Designing a minibinder for an arginine-rich helical surface

Arginine and glutamine pose a double problem for a binder: their tips need water or polar partners, while their stems offer hydrocarbon to pack against. Both line the largely helical site considered here, on a STAS/SEC14 domain-containing protein from Hymenobacter. All structures, and the binding verdicts drawn from them, are computed rather than measured.

Target sequence: MTTVPTPAPFRPEADFLELRYRPDVQLLVARWRRPVSAAELRQGYRATLQLARQVNCPFWQVDLRSRNAPNAADRQWLTNEFLVRAAQRLAGPVCLGYLLSPRLLSEMGGPTASTNQVAFFAEEGPLTAWLTQCQHCHEVRG

Starting binder, 64 residues: MLTEEDKRKIERAFRRLVRRNAGEVRRFALGRLRNELYEEAEEQGIDWIDVFDYWEELERKYLA

Here is the predicted structure of the unmutated complex.
Amino acid sequence: MTTVPTPAPFRPEADFLELRYRPDVQLLVARWRRPVSAAELRQGYRATLQLARQVNCPFWQVDLRSRNAPNAADRQWLTNEFLVRAAQRLAGPVCLGYLLSPRLLSEMGGPTASTNQVAFFAEEGPLTAWLTQCQHCHEVRG
Amino acid sequence: MLTEEDKRKIERAFRRLVRRNAGEVRRFALGRLRNELYEEAEEQGIDWIDVFDYWEELERKYLA
């Protein structure tokens, strides 16, 4: 069977989060719809990991243009606990490409805040290019 | 890793939560139920990530 997979529609995980796996480009796409509490933030990332595990996809495009900035404790939980544990359950380290509003991008420290696992963009094109580069890096290592 | 005792605790909580949402376990409600299970587990000192690893067995057993 050599048919090209059809992208699945976005699935509502909660009123604040829609998830989709795109098998054609092997990206997990998360669309955050509103500002959230700390509890909702954790719920959303745990749900994202659930789908990522089902499709074994560590390449995440995350649209935060409608979100509030996470506080310091939430950023610490994400980087120091969540992403480490996610990597252990997926095909490799998670590559998180965030799509941010210009204001939120400025609040997050701009492009210089990016790391080799988490990168911030105002536009989808550069975000997608970065995730494609992450995919190539995983192929060379594997 | 869940001990057998922790598996029994999580399984009982799962069944209770499914029963309380009887007839309404749809995809949206399923996500909420899963998150509630993680929160209950953490309240009992059980790491949510171990429940995450166990979830597929529970879903297959009770929601298939």

Each round mutates the baseline, meaning the best design so far.

The first round pairs F52->Y/D53->A, giving a far weaker predicted hit than the baseline. In the binder's fourth helix, F52 rests against target L49, Q50, R53 and R89, and D53 forms a salt bridge with target R89. The variant cannot be placed reliably, and this round cannot separate the added hydroxyl from the lost charge.

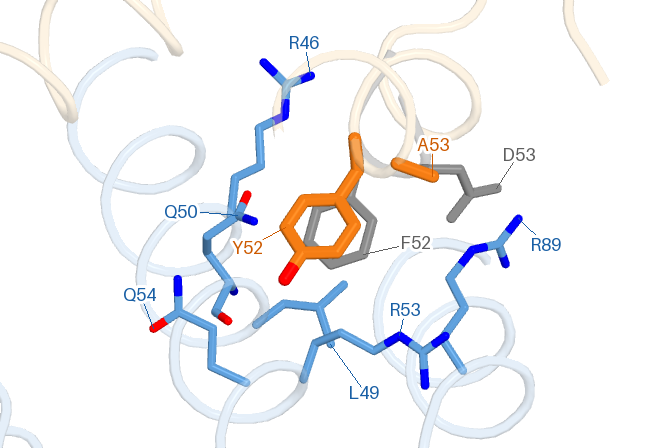
F52->Y/D53->A laid onto the earlier pose near target L49, Q50, R53 and R89, with old side chains gray, new ones orange and target residues blue. Only one of the repeated predictions is pictured each time, with dashes for its possible hydrogen bonds; the text follows the consensus of the predictions, so the two can differ.

For F52->H, we'd expect weaker binding than the baseline's. Histidine keeps only the contact with target Q50, and the binder's E42 and D53 lose their bridges to target R46 and R89, although others form. A polar ring probably suits the leucine and arginine stems less well.

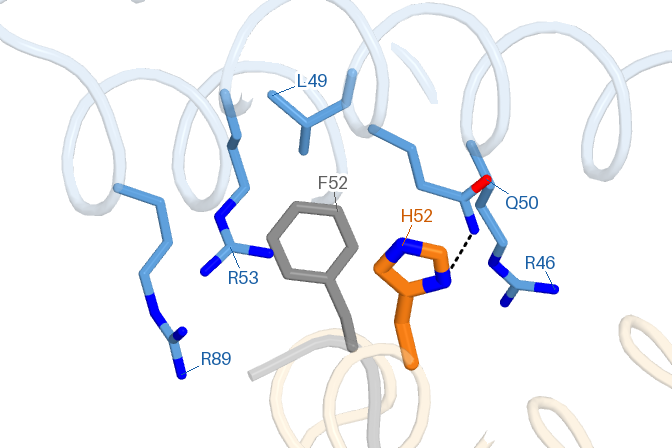
F52->H beside target L49, Q50, R53 and R89.

For F52->D, the computed verdict is strongly detrimental. No dependable pose emerges. Despite the nearby arginines, a carboxylate may be costly to strip of water beside target L49.

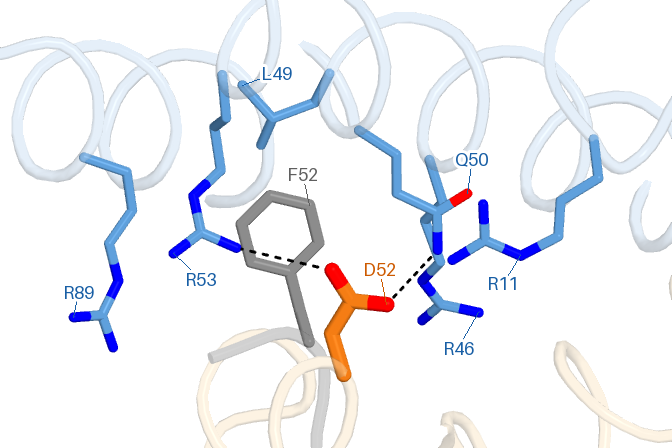
F52->D with target R46, L49, Q50 and R53.

The predicted effect of R34->Y/I49->Y is highly unfavorable. In the baseline, binder R34 pairs with target E13 and touches Q50, while binder I49 lies against target R85 and R89. The variant's placement is uncertain, and either the lost charge or the added bulk could be responsible.

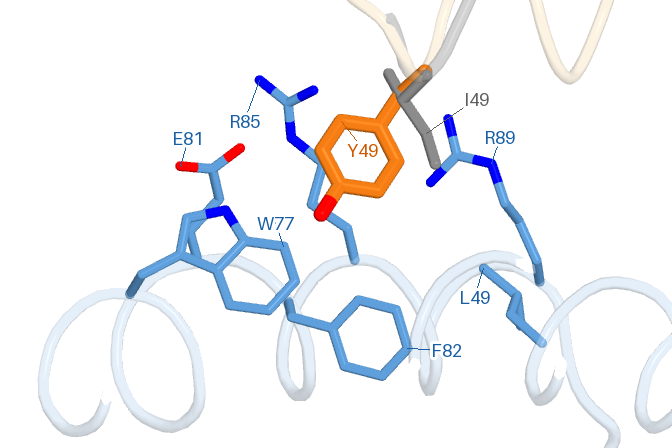
I49->Y among target L49, F82, R85 and R89.

The binder with D53->Q is predicted to be a comparable hit to the baseline. Its salt bridge to target R89 becomes a packing contact, while binder W48 gains contacts with target E81 and R85, which may compensate. The mutation is not kept.

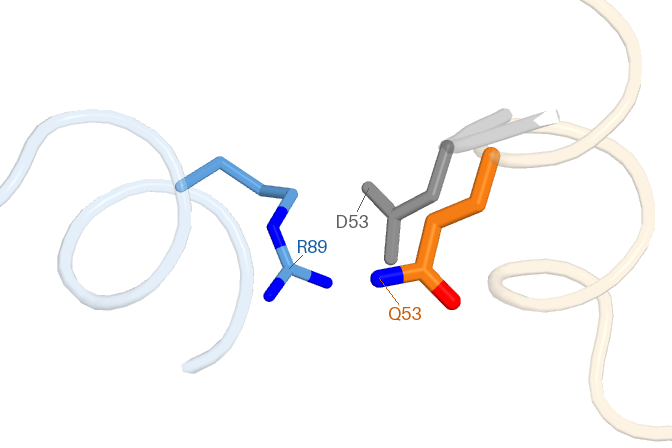
D53->Q next to target R89.

With I49->Q, we'd expect binding to weaken. Glutamine still lies against target R85 and R89 and adds a hydrogen bond to R89. That bond perhaps fails to repay the loss of a hydrophobic side chain, since it replaces bonds to water.

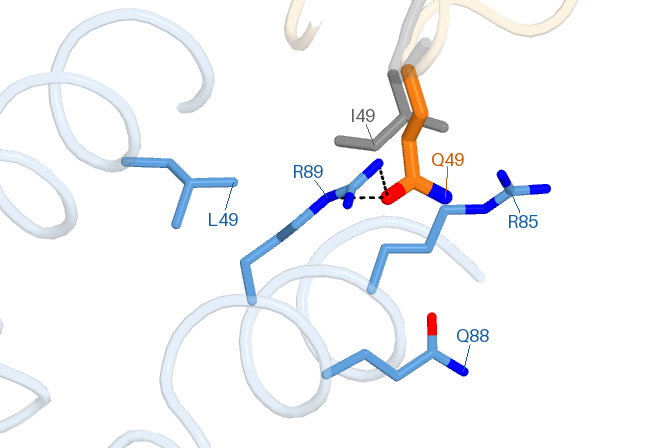
I49->Q with target L49, R85, Q88 and R89.

The modelled verdict on D47->E/I49->L is detrimental. In the binder's loop, E47 preserves the bridge to target R85, and the new leucine adds contact with target L49. However, target R89 leaves binder F52 and D53 and pairs with binder D50. This rearrangement may be the cost, though neither mutation is isolated.

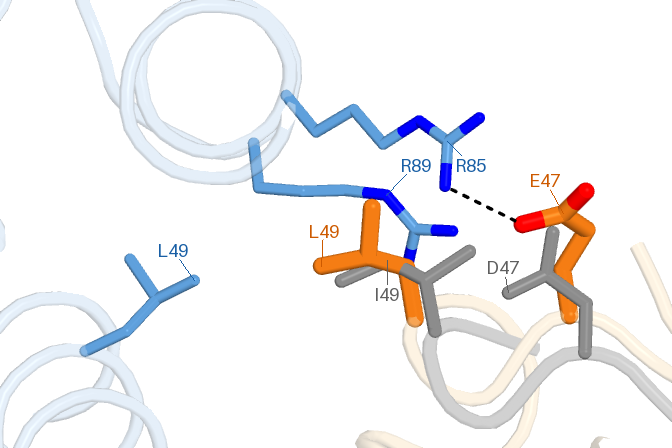
D47->E/I49->L facing target L49, R85 and R89.

Y38->L has a favorable predicted effect on binding. In the binder's third helix, tyrosine leans on target R46 and hydrogen-bonds to target Q50. Leucine retains the R46 contact, and binder R34 now bonds to Q50. Binder E42 and W48 also gain polar contacts with target R42 and E81, respectively. A compact hydrophobic group seems sufficient against the arginine stem. This variant becomes the baseline.

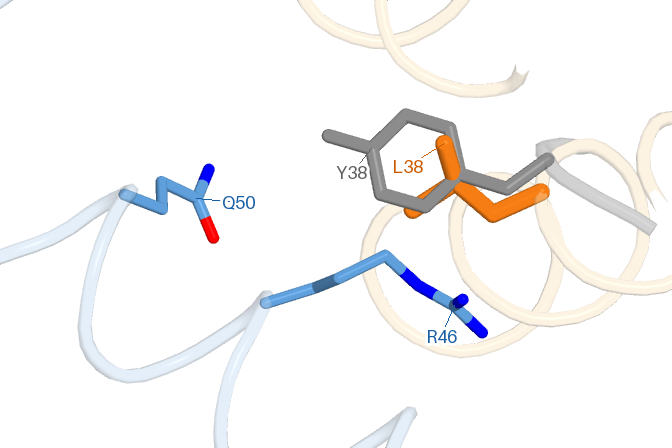
Y38->L beside target R46 and Q50.

The binder with A22->P/F28->G is a stronger predicted hit. Position 22, in its second helix, has no lasting target contact before or after, and loop residue F28 only grazes target P12, which glycine no longer does. Elsewhere, binder N35 gains hydrogen bonds to target R46 and the backbones of A39 and Q43. Proline restricts a backbone and glycine frees it, so the binder may settle differently, but local contacts do not explain the gain. Both mutations carry forward.

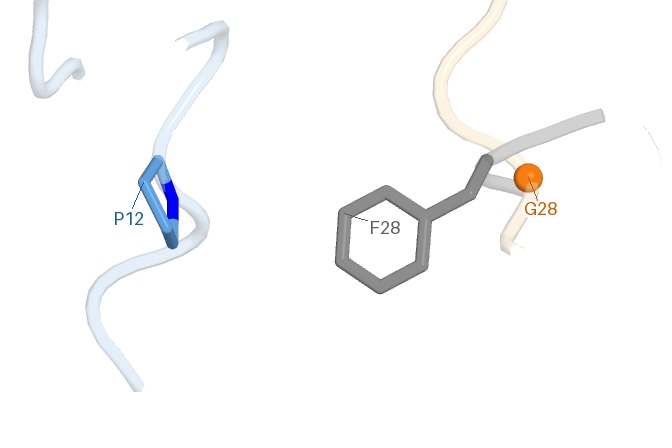
F28->G near target P12.

For F52->A, we'd expect stronger binding than the baseline's. The ring at this stage covers target R46, L49 and Q50, whereas alanine touches Q50 and makes a backbone hydrogen bond with it. Binder W48 now reaches target L49, and binder R34 and D47 gain bridges to target E13 and R89. Alanine plausibly lets the helix seat closer without the polarity of histidine or aspartate. It joins the baseline.

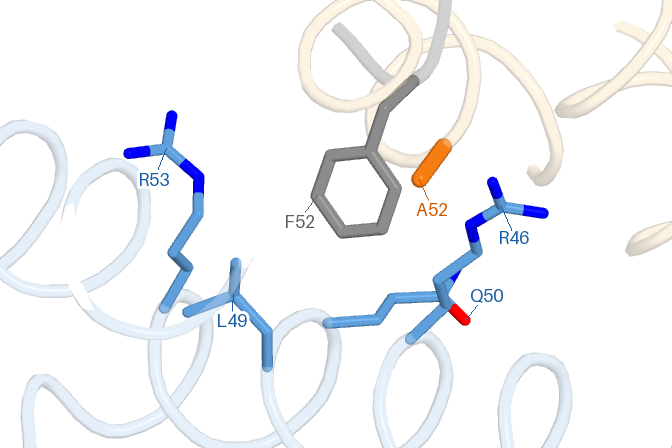
F52->A with target R46, L49, Q50 and R53.

For D53->A alone, the computed verdict is severely detrimental. Binder D53 now forms a salt bridge with target R53, and alanine makes no persistent contact in its place. That charge pair appears important in this arrangement.

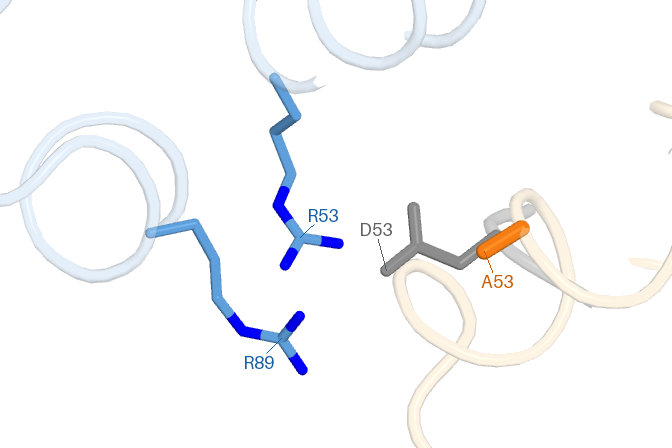
D53->A near target R53 and R89.

The modelled effect of N35->Q is very unfavorable. From the binder's third helix, asparagine sits against target Q43 and hydrogen-bonds to R46. With glutamine there is no trustworthy pose. The amide is the same, so the extra methylene may carry it past its partner.

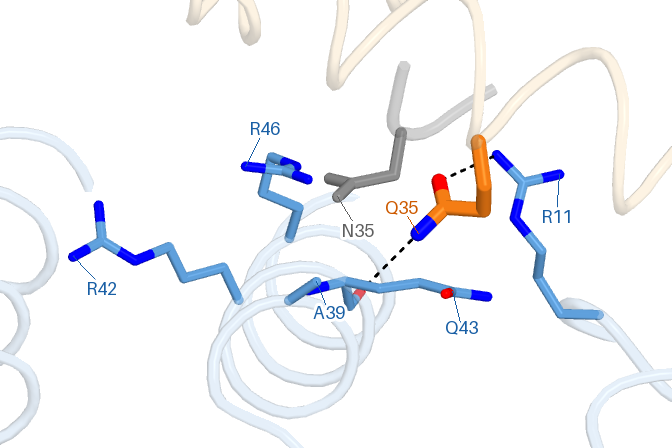
N35->Q among target A39, R42, Q43 and R46.

The binder with D50->Y/A52->F is a weaker predicted hit. Its D50 salt bridge to target R89 gives way to a glancing tyrosine contact. The restored phenylalanine covers target R46, L49, Q50 and R53, but the contacts that binder R34, D47 and W48 gained with alanine disappear. Either mutation could contribute.

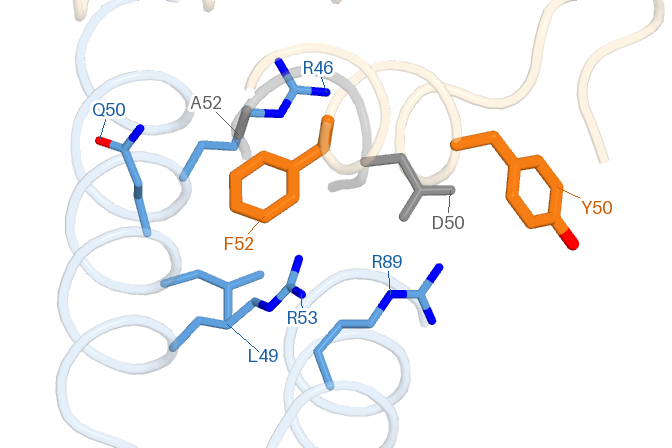
D50->Y/A52->F with target R46, L49, Q50, R53 and R89.

With I49->L alone, we'd expect far weaker binding. Isoleucine nestles among target L49, R53, R85 and R89, and leucine trades R85 for Q50. Because these side chains are isomers, the result points to shape: branching near the backbone may fit this spot better.

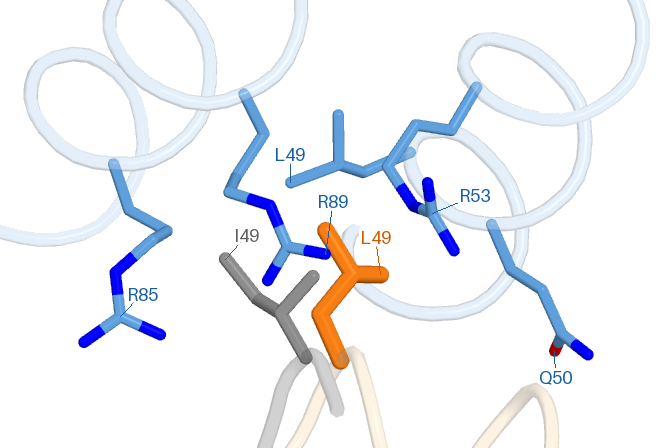
I49->L among target L49, Q50, R53, R85 and R89.

On the present baseline, the predicted verdict for D53->Q is detrimental. The salt bridge to target R53 becomes a hydrogen bond, which apparently preserves some of what alanine loses. The same mutation is neutral when the partner is target R89, so its cost seems to depend on the surrounding interface.

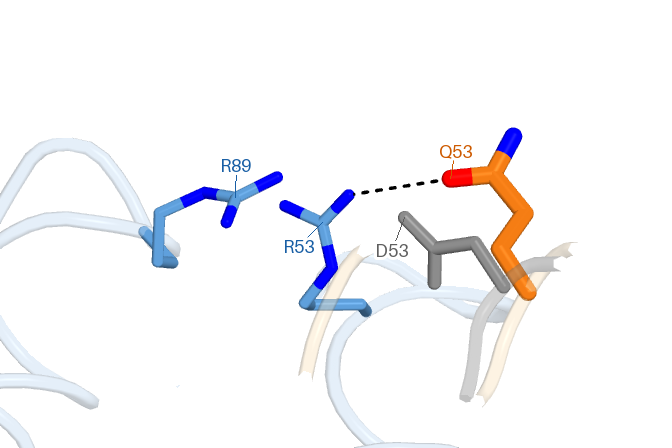
D53->Q beside target R53 and R89.

N35->S has an unfavorable computed effect. Serine stays against target Q43 but loses the hydrogen bond to R46, probably because it is too short to reach.

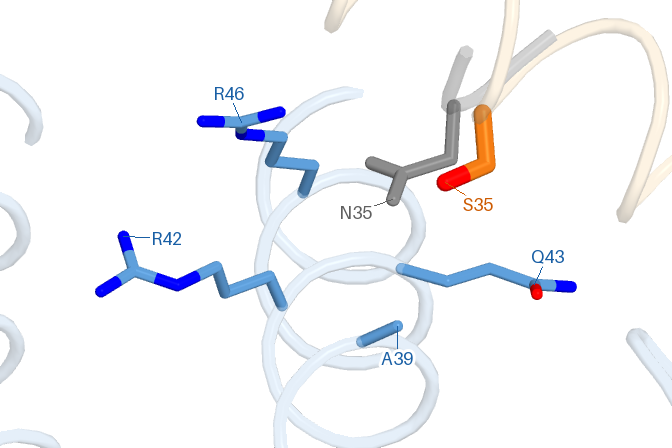
N35->S with target A39, R42, Q43 and R46.

The best design overall carries A22->P/F28->G/Y38->L/F52->A. It has a confidently modelled interface and is predicted to bind far better than the start.

Final sequence: MLTEEDKRKIERAFRRLVRRNPGEVRRGALGRLRNELLEEAEEQGIDWIDVADYWEELERKYLA

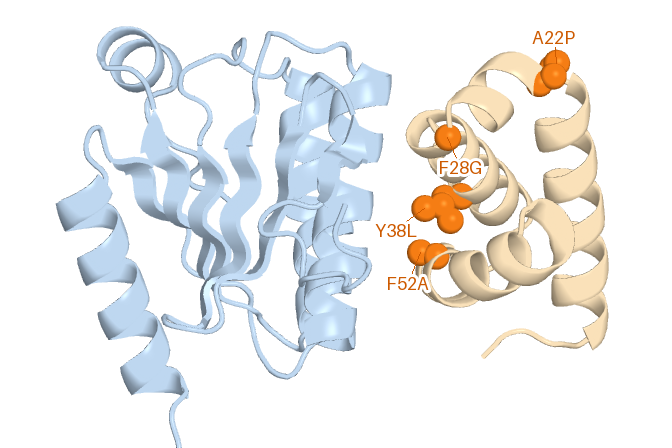
The final complex, with the target pale blue, the binder pale orange and side chains that differ from the start as orange spheres.

The predictions favor a binder that offers acids to the target's arginine tips and well-fitted hydrophobic groups to their stems. Binder D53 pairs with target R53 and is best left charged. Binder E39 and E42 meet target R46, binder D47 meets target R85 and R89, binder D50 meets target R89, and binder R34 meets target E13, although none of these is tested alone. The unmutated binder W48 covers target R46, L49 and F82.

Elsewhere on the binder, the predictions favor isoleucine at 49, leucine at 38, alanine at 52 and asparagine at 35, with P22 and G28 supported only as a pair. They argue against histidine or aspartate at 52, leucine or glutamine at 49, and a longer or shorter polar side chain at 35. On this surface, even a conservative substitution can be costly if it changes reach or branching.